The target was coatomer subunit zeta from Saccharomyces cerevisiae.

Target sequence: MSSLSLYTVQAVLILDQQGERIYAKYYQPPHRSDEGHQLLFNSVKKQKEFEKQLYRKTHKQDSEILIFEDHLVLYKEYIDITIYLVASLEENEIVLQQGFSAIRGALDLILNSGMDKKNIQENYDMVLLAIDETIDNGVILETDSNTIASRVSKPPTNEPQMALDLDKGFLGAWGFAKSKFQERLQQGL

Starting minibinder sequence: SRYARQLRAFVRAVAAGDLDVIEELIRDDDFVRRFVRANRRAGSPDSLRVVRDLLELRRGALN

Folding the sequences together gives this model.
């Protein structure tokens, strides 16, 4: 039922093979009164403790999703890094998977398919920009990896970035509504 | 923002089959420009198909 959530992401993380931070972005939703979320993530000490425990739970696991300390977490382990997308439990997993795939795909394009610690550190500015082009203040704005990679070389814009949430329910309803609208147009109403 | 409210109204109207609200939104120049820009940047085949459909319906409604 939450296909239109505007604030779906709480954090994006990249950790090394010791669980140490390579990248972290924690988002503060402006219209949320989730005091527990703010208290957990408002200090670097609490952030790093969360990251270490998260790394321990996810390292060398075959699953790419878990619920951890009341968060929904998507993750992908590469040879010497692991990438995480952290969201609240109320969020639509399908939308989160689309955003997570978009981030990973954009980074693959930028890093020439070399998803490792050295390449991320050498191209850190492009990694920051790619994540910011995908997610703005916790809102997933873009799900096409090629578009994200293209925008990394362009200046940011101030225009709204919200797109449709294209779940199966919406697409089915759109098909039906379109047909009814076309019938109405042909009748001259 | 106004666009955000309009997008939520659009999604609700589609789900409800509310053709009057759909027509009001597809006739609104500012909504349509922002909608097209946002969903062309998304670039998925489904999002592009919805954009094409919406512009065709708008064309019919304006004529």
């Amino acid at each position: 039922m939450s296909s239109l959530s505007l604030y779906t992401v709480q954090a994006v993380l990249i950790l090394d093979q010791q669980g140490e931070r390579i990248y972290a972005k924690y988002y503060q939703p402006p219209h949320r009164s989730d005091e527990g979320h703010q208290l957990l993530f408002n200090s670097v000490k609490k952030q790093k403790e969360f990251e270490k425990q998260l790394y321990r739970k996810t390292h060398k696991q075959d699953s790419e999703i878990l619920i951890f300390e009341d968060h929904l977490v998507l993750y992908k382990e590469y040879i010497d890094i692991t990438i995480y997308l952290v969201a609240s439990l109320e969020e639509n997993e399908i939308v989160l998977q689309q955003g997570f795939s978009a981030i990973r795909g954009a980074l693959d394009l930028i890093l020439n398919s070399g998803m490792d610690k050295k390449n991320i550190q050498e191209n850190y500015d492009m990694v920051l920009l790619a994540i910011d082009e995908t997610i703005d203040n916790g809102v997933i704005l873009e799900t096409d990896s090629n578009t994200i990679a293209s925008r990394v070389s362009k200046p940011p814009t101030n225009e709204p970035q919200m797109a449709l949430d294209l779940d199966k329910g919406f697409l089915g309803a759109w098909g039906f509504a379109k047909s009814k609208f076309q019938e109405r147009l042909q009748q001259g109403l | 923002s106004r666009y955000a409210r309009q997008l939520r109204a659009f999604v609700r109207a589609v789900a409800a089959g509310d053709l009057d609200v759909i027509e009001e939104l597809i006739r609104d120049d500012d909504f349509v420009r922002r909608f097209v820009r946002a969903n062309r940047r998304a670039g998925s085949p489904d999002s592009l198909r919805v954009v094409r459909d919406l512009l065709e319906l708008r064309r019919g409604a304006l004529n």

All structures and effects on binding described here were computed, not measured.

## Round 1: V11S+N39Q+D53E

The prediction was that V11S+N39Q+D53E strengthened binding slightly, and the variant became the incumbent, the design to beat. In binder helix 4, the longer Glu53 kept the aspartate's hydrogen bond to target Trp174 and salt bridge to Lys178. Binder Ser11 only grazed target Phe170, and binder Gln39 lost the hydrogen bond to the target's Leu164 backbone. New contacts from binder Arg37 and Arg40 to target Leu129 and Met126 may have compensated.

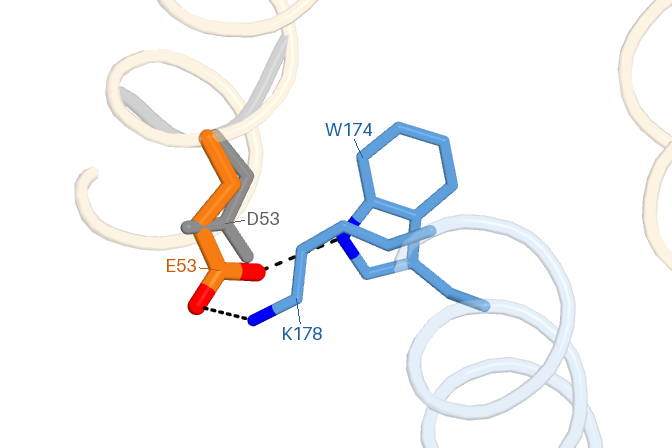
D53E beside target Trp174 and Lys178, with the old binder laid onto the new pose, the old side chain gray, the new one orange and target residues blue. These views use one predicted model apiece and draw its polar contacts as dashes; some don't hold up in repeat predictions, and the text doesn't count them.

## Round 2: D46Y+V51Y

If tested, D46Y+V51Y was expected to come out behind the incumbent, and it was dropped. In binder helix 4, Tyr46 met target Leu171 as the aspartate had, while binder Tyr51 lost the valine's faint touch on target Asp125. Neither large ring found a new partner.

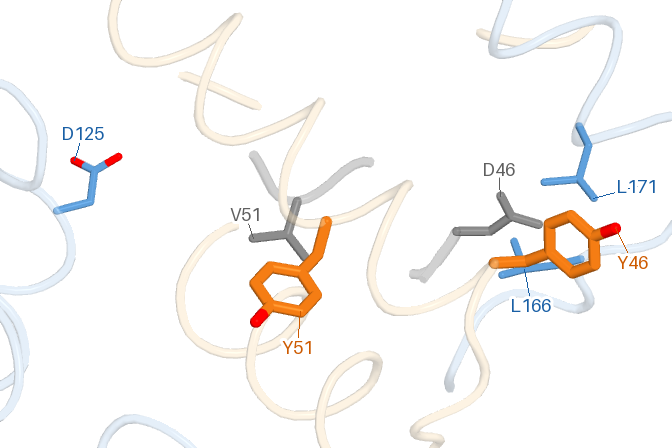
D46Y+V51Y with target Asp125, Leu166 and Leu171.

## Round 3: D29Y+L54I

Applied to the incumbent, D29Y+L54I was predicted to be neutral for binding and was not kept. Removing the charge at position 29 in binder helix 3 cost a salt bridge to target Lys25, but the tyrosine lay against target Glu142 and Arg151, perhaps an even trade. Binder Ile54, an isomer of leucine, preserved the hydrophobic contact with target Trp174.

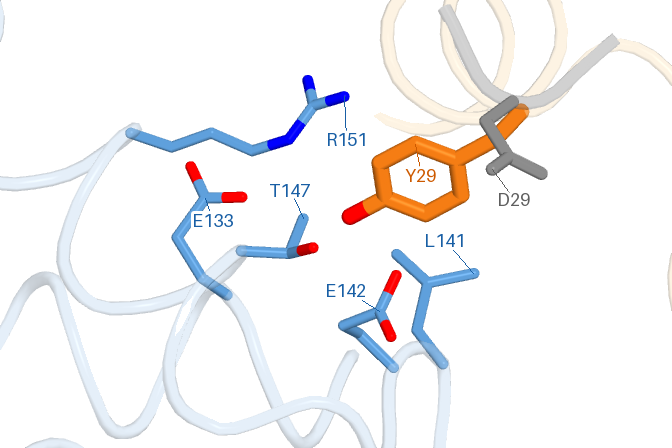
D29Y near target Glu142 and Arg151, with the old binder laid onto the new pose.

## Round 4: V50W+L57Y

The modelled interaction of the V50W+L57Y variant lost a great deal of strength, so the incumbent stayed. Binder Val50 and Leu57 had both rested against target Trp174 from helix 4, with the leucine also reaching target Lys178, Phe181 and Gln182. The variant could not be placed reliably, so crowding by the larger rings was only a plausible explanation.

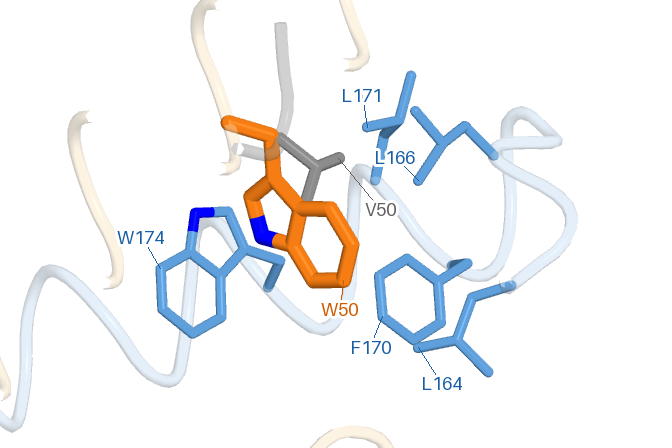
V50W among target Leu166, Phe170, Leu171 and Trp174.

## Round 5: D46I+L62F

Edited by D46I+L62F, the binder was expected to bind about as strongly, and the incumbent remained. Binder Ile46 added target Leu166 to the existing Leu171 contact, a reasonable match of nonpolar groups. At the end of binder helix 4, however, Phe62 lost the backbone hydrogen bond to target Arg21. The pose also shifted, blurring each mutation's contribution.

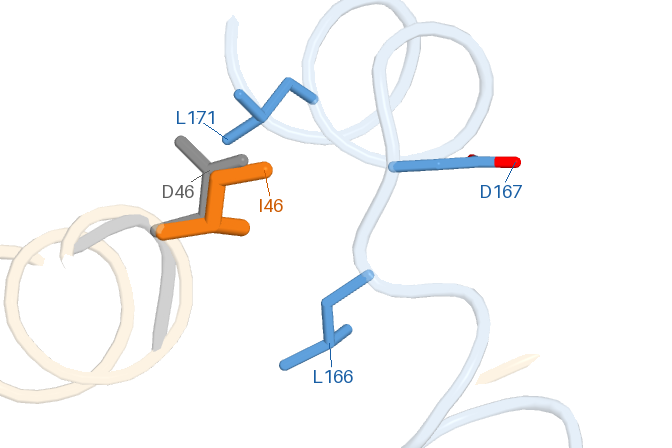
D46I near target Leu166 and Leu171, with the old binder laid onto the new pose.

## Round 6: L19E+A38F+E53S

The forecast for L19E+A38F+E53S was weaker binding, and it was set aside. Binder Glu19 in helix 2 gained a salt bridge to target Arg184, and binder Phe38 in helix 3 lay along the target loop at Glu159, Gln161 and Met162. Binder Ser53 still hydrogen-bonded to target Trp174 but gave up the packing there and the salt bridge to Lys178. Losing that long, charged side chain may have outweighed the gains.

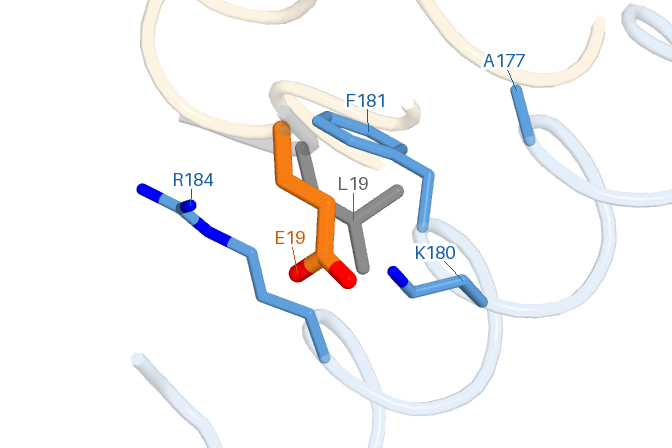
L19E with target Lys180, Phe181 and Arg184.

## Round 7: F10L+V50I+R59V

In a test, F10L+V50I+R59V was expected to finish level with the incumbent, and it was not adopted. In binder helix 1, Leu10 lost the phenylalanine's contact with target Trp174 and only brushed Leu164. Binder Ile50, one carbon larger than valine, added target Leu171, while binder Val59 stayed against target Tyr124. Modest growth at position 50 appeared tolerable.

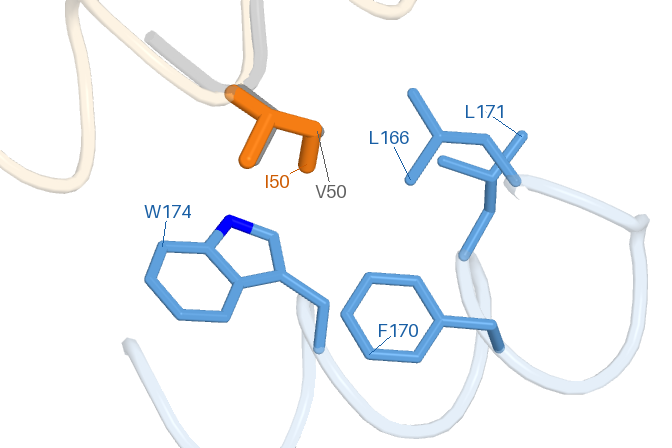
V50I among target Leu166, Leu171 and Trp174.

## Round 8: E23A+R59H

In this binder, E23A+R59H was predicted to make little difference to binding, leaving the incumbent in place. Binder Ala23 still touched target Phe181 but could not form the salt bridge to Arg184, and binder His59 only skimmed target Tyr124. New salt bridges from binder Arg33 and Arg37 to target Glu159 may have covered those losses.

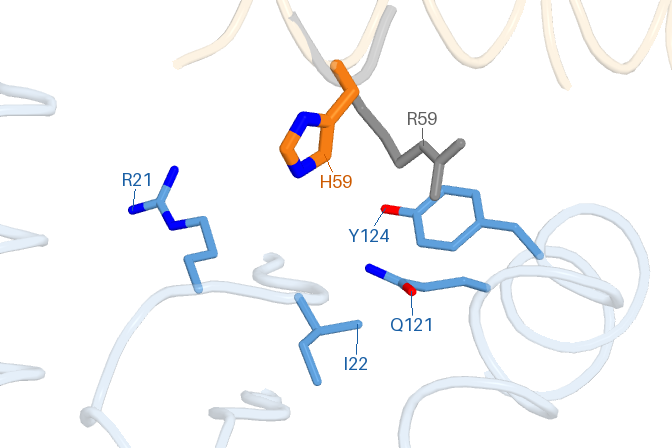
R59H near target Arg21, Ile22 and Tyr124.

## Round 9: D20E+A61M

The computed interaction of the D20E+A61M variant roughly kept the strength of the incumbent, which it did not replace. Binder Glu20 retained its charge but lost the salt bridge to target Arg184, a reminder that ion pairs also depend on geometry. Binder Met61 met target Phe181 as alanine had, gaining no further partner from its length.

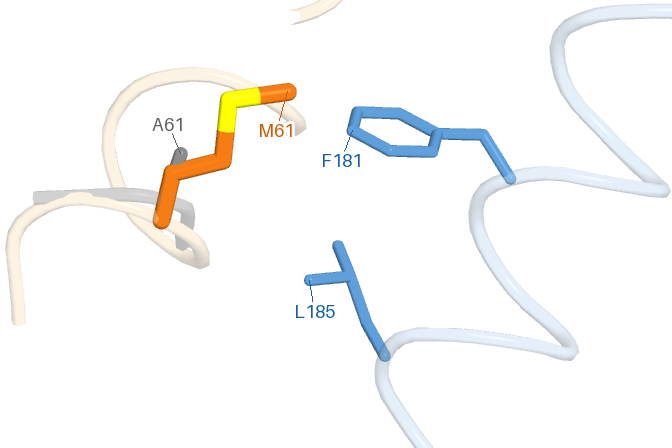
A61M with target Phe181 and Leu185.

## Round 10: V14E+D46L

With V14E+D46L, the binder was predicted to bind far less strongly, and the pair was discarded. Val14 in binder helix 1 had nestled among target Phe170, Ala173 and Trp174, where burying a charge would be costly. Since the similar isoleucine had been tolerated at binder position 46, Glu14 was the likelier cause, though there was no trustworthy pose to confirm it.

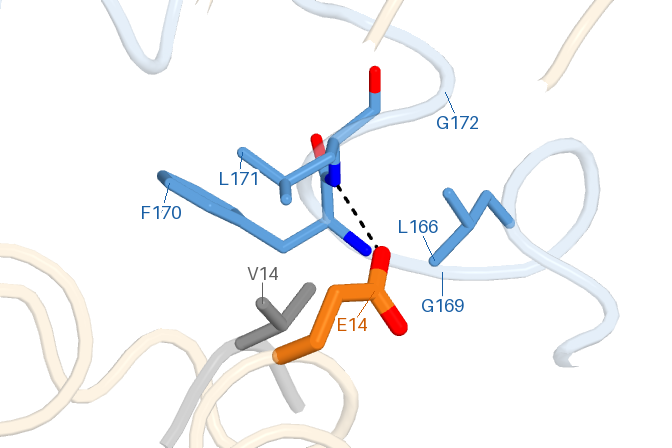
V14E near target Leu166, Phe170 and Leu171, with the old binder laid onto the new pose.

## Round 11: R40N+L55K

The prediction was that R40N+L55K weakened binding, so it was not kept. Binder Arg40 had formed a salt bridge with target Asp125, and binder Leu55 had leaned on target Tyr124 and Asp125. Both replacements faced other target residues: the asparagine met Asp136 and Asn137, while the lysine paired with Glu142 but approached the positive Arg151. The original side chains probably helped anchor binder helices 3 and 4.

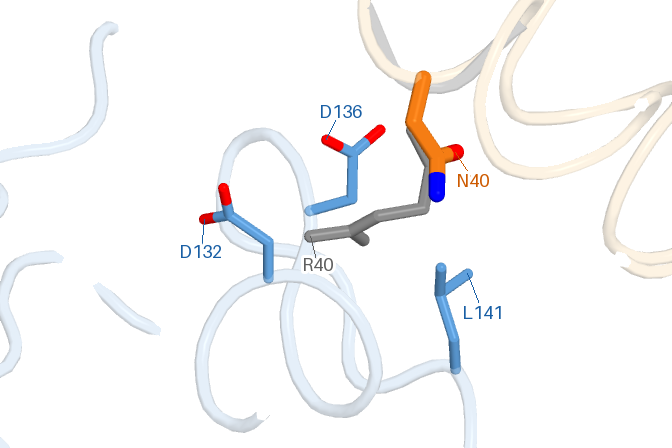
R40N near target Asp132, Asp136 and Leu141, with the old binder laid onto the new pose.

## Round 12: A9R+V36A

If tested, A9R+V36A was expected to trail the incumbent, though with some doubt, and it was dropped. Binder position 9 made no lasting target contact in either form. Shortening Val36 in binder helix 3 removed its contacts with target Asp125 and Leu129, the more direct explanation for any loss.

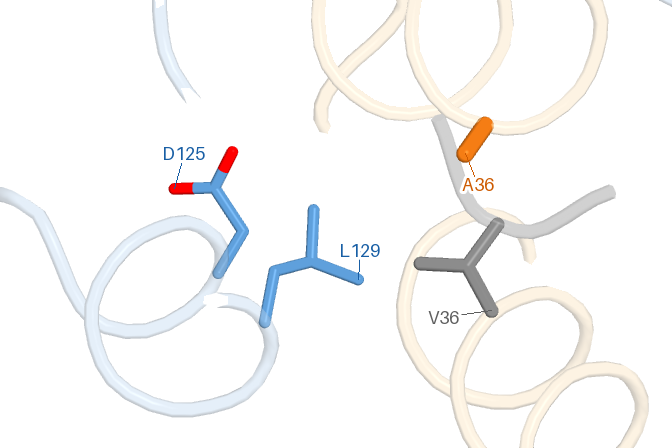
V36A with target Asp125 and Leu129.

## Round 13: E23I+R37F

Applied to the incumbent, E23I+R37F was predicted to harm binding and was rejected. Each mutation removed a salt bridge, from binder Glu23 to target Arg184 and from binder Arg37 to target Glu133. The phenylalanine also left target Leu129 for Ser153, Lys154, Pro155 and Gln161. Because round 8 had tolerated losing the first bridge, suspicion fell more on R37F.

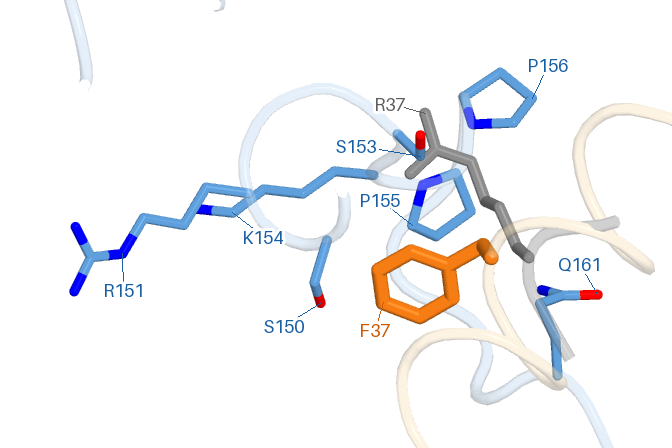
R37F near target Ser153, Lys154, Pro155 and Gln161.

## Round 14: A4E+A38E

The modelled interaction of the A4E+A38E variant gained greatly in strength, making it the new incumbent. Glu4 in binder helix 1 settled against target Met162, which alanine had scarcely reached. Glu38 in binder helix 3 hydrogen-bonded to that methionine's backbone, despite lying near the negative target Glu159, and binder Arg33 gained a salt bridge to target Asp132. Holding the target loop from two helices may explain the gain, but neither mutation was tried alone.

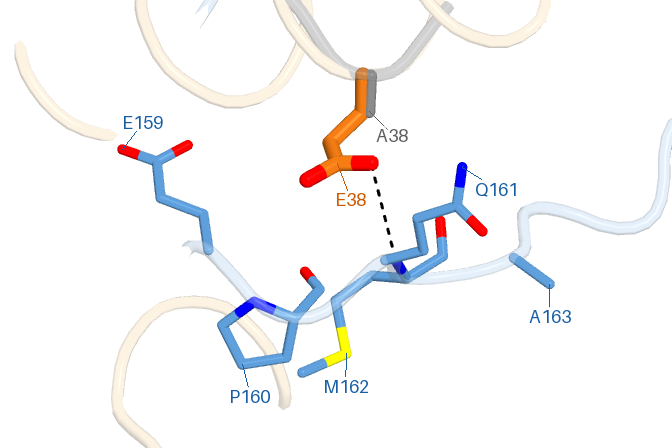
A38E beside target Glu159, Gln161 and Met162.

## Round 15: I22W+A61F

Edited by I22W+A61F, the binder was expected to bind much less strongly, and the incumbent stood. Binder Ile22 and Ala61 had both touched target Phe181. The tryptophan instead met target Trp174, Ala177 and Lys178, while the phenylalanine added Leu185. Binder Ile26 also lost target Phe181, suggesting that the extra bulk disturbed the fit around that ring.

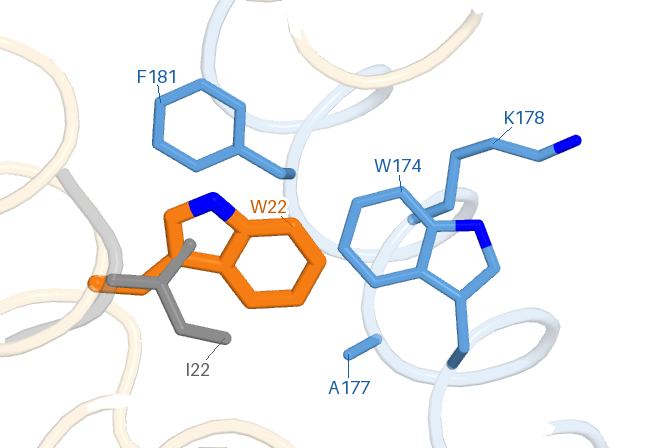
I22W among target Trp174, Ala177, Lys178 and Phe181.

## Round 16: S11V+G60A

The forecast for S11V+G60A was weaker binding, so neither mutation was carried forward. Restoring binder Val11 recovered its contact with target Phe170, and binder Ala60, like glycine, hardly reached target Leu185. Binder Leu7 lost target Leu164, but other contacts appeared, and the contacts did not clearly explain the result.

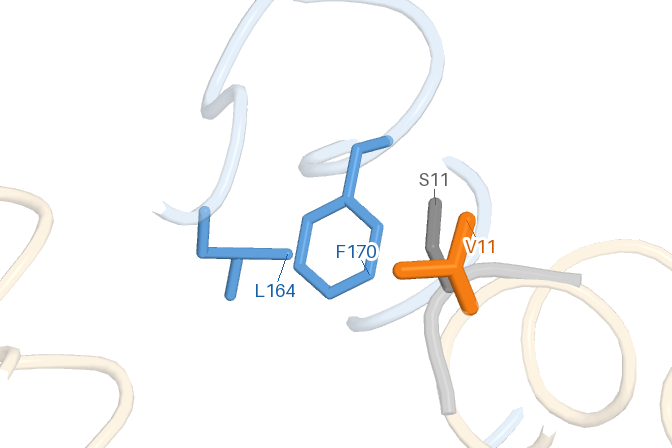
S11V with target Leu164 and Phe170.

## Round 17: I22F+V36L+G60M

In a test, I22F+V36L+G60M was expected to fall far behind the incumbent, and it was discarded. Binder Phe22 touched target Trp174 as well as Phe181, binder Leu36 kept the valine's partners, and binder Met60 reached target Leu185. These contacts alone did not explain the drop. As in round 15, however, an aromatic ring had replaced binder Ile22, hinting at limited room there.

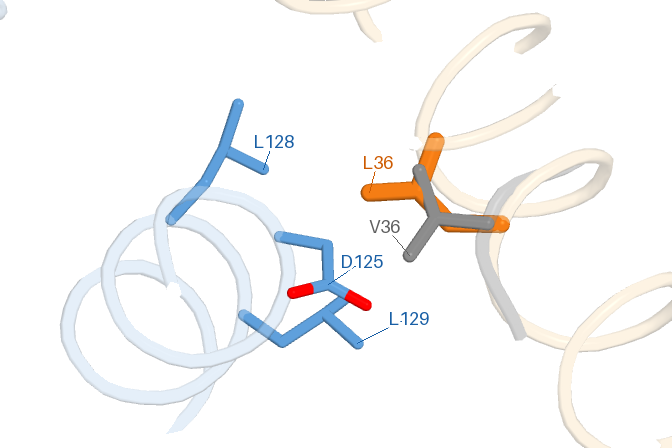
V36L with target Asp125, Leu128 and Leu129.

## Round 18: Y3F+N63W

Applied to the incumbent, Y3F+N63W was predicted to benefit binding, and both mutations were kept. Binder Phe3 stayed against target Met162 without the hydroxyl. At the binder's C-terminus, Asn63 had offered only a hydrogen bond to target Lys48. The tryptophan made a backbone hydrogen bond with that residue and spread over target Arg21, Ile22, Tyr23 and Tyr124. This broader contact was the likelier source of the gain, although the mutations were not separated.

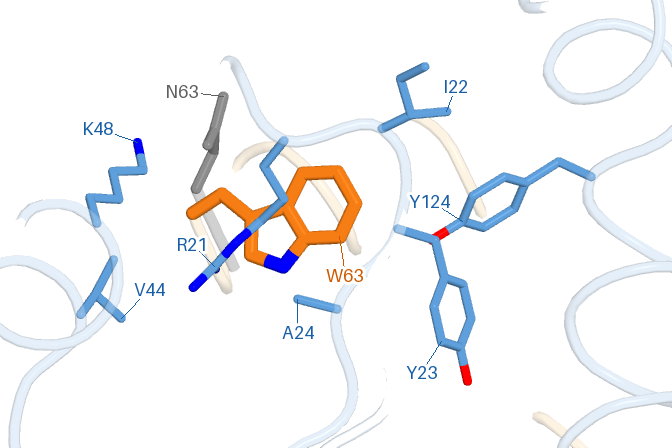
N63W among target Arg21, Ile22, Tyr23, Lys48 and Tyr124.

## The resulting design

The best design carried Y3F+A4E+V11S+A38E+N39Q+D53E+N63W, from rounds 1, 14 and 18, and its predicted binding was far better than that of the start.

Final sequence: SRFERQLRAFSRAVAAGDLDVIEELIRDDDFVRRFVREQRRAGSPDSLRVVRELLELRRGALW

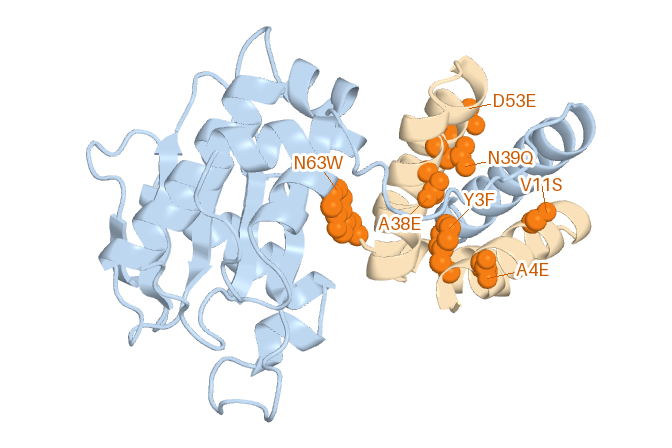
The final complex, with the target pale blue, the binder pale orange and side chains that differ from the start as orange spheres.

## What this target wanted

The predictions favored a closely fitted hydrophobic face against target Phe170, Trp174 and Phe181, supplied by binder Phe10 and the aliphatic Val14, Leu19, Ile22, Ile26, Val50, Leu54 and Leu57. At its edge, they favored an acid at binder position 53, able to engage both target Trp174 and Lys178.

Along the target helix from Tyr124 to Glu133, the preferred designs combined nonpolar binder Val36 and Leu55 with arginines at 33, 37 and 40 facing the target's acids. The clearest predicted gains came with binder Glu4 and Glu38 around target Met162, and with binder Phe3 together with a broad aromatic side chain at position 63.

The predictions argued against aromatic bulk at binder position 22 or at 50 and 57 together, a charge at 14, and removing the arginines at 37 or 40, and less firmly against shrinking Val36. Each of these cautions was inferred from mutations made in combination.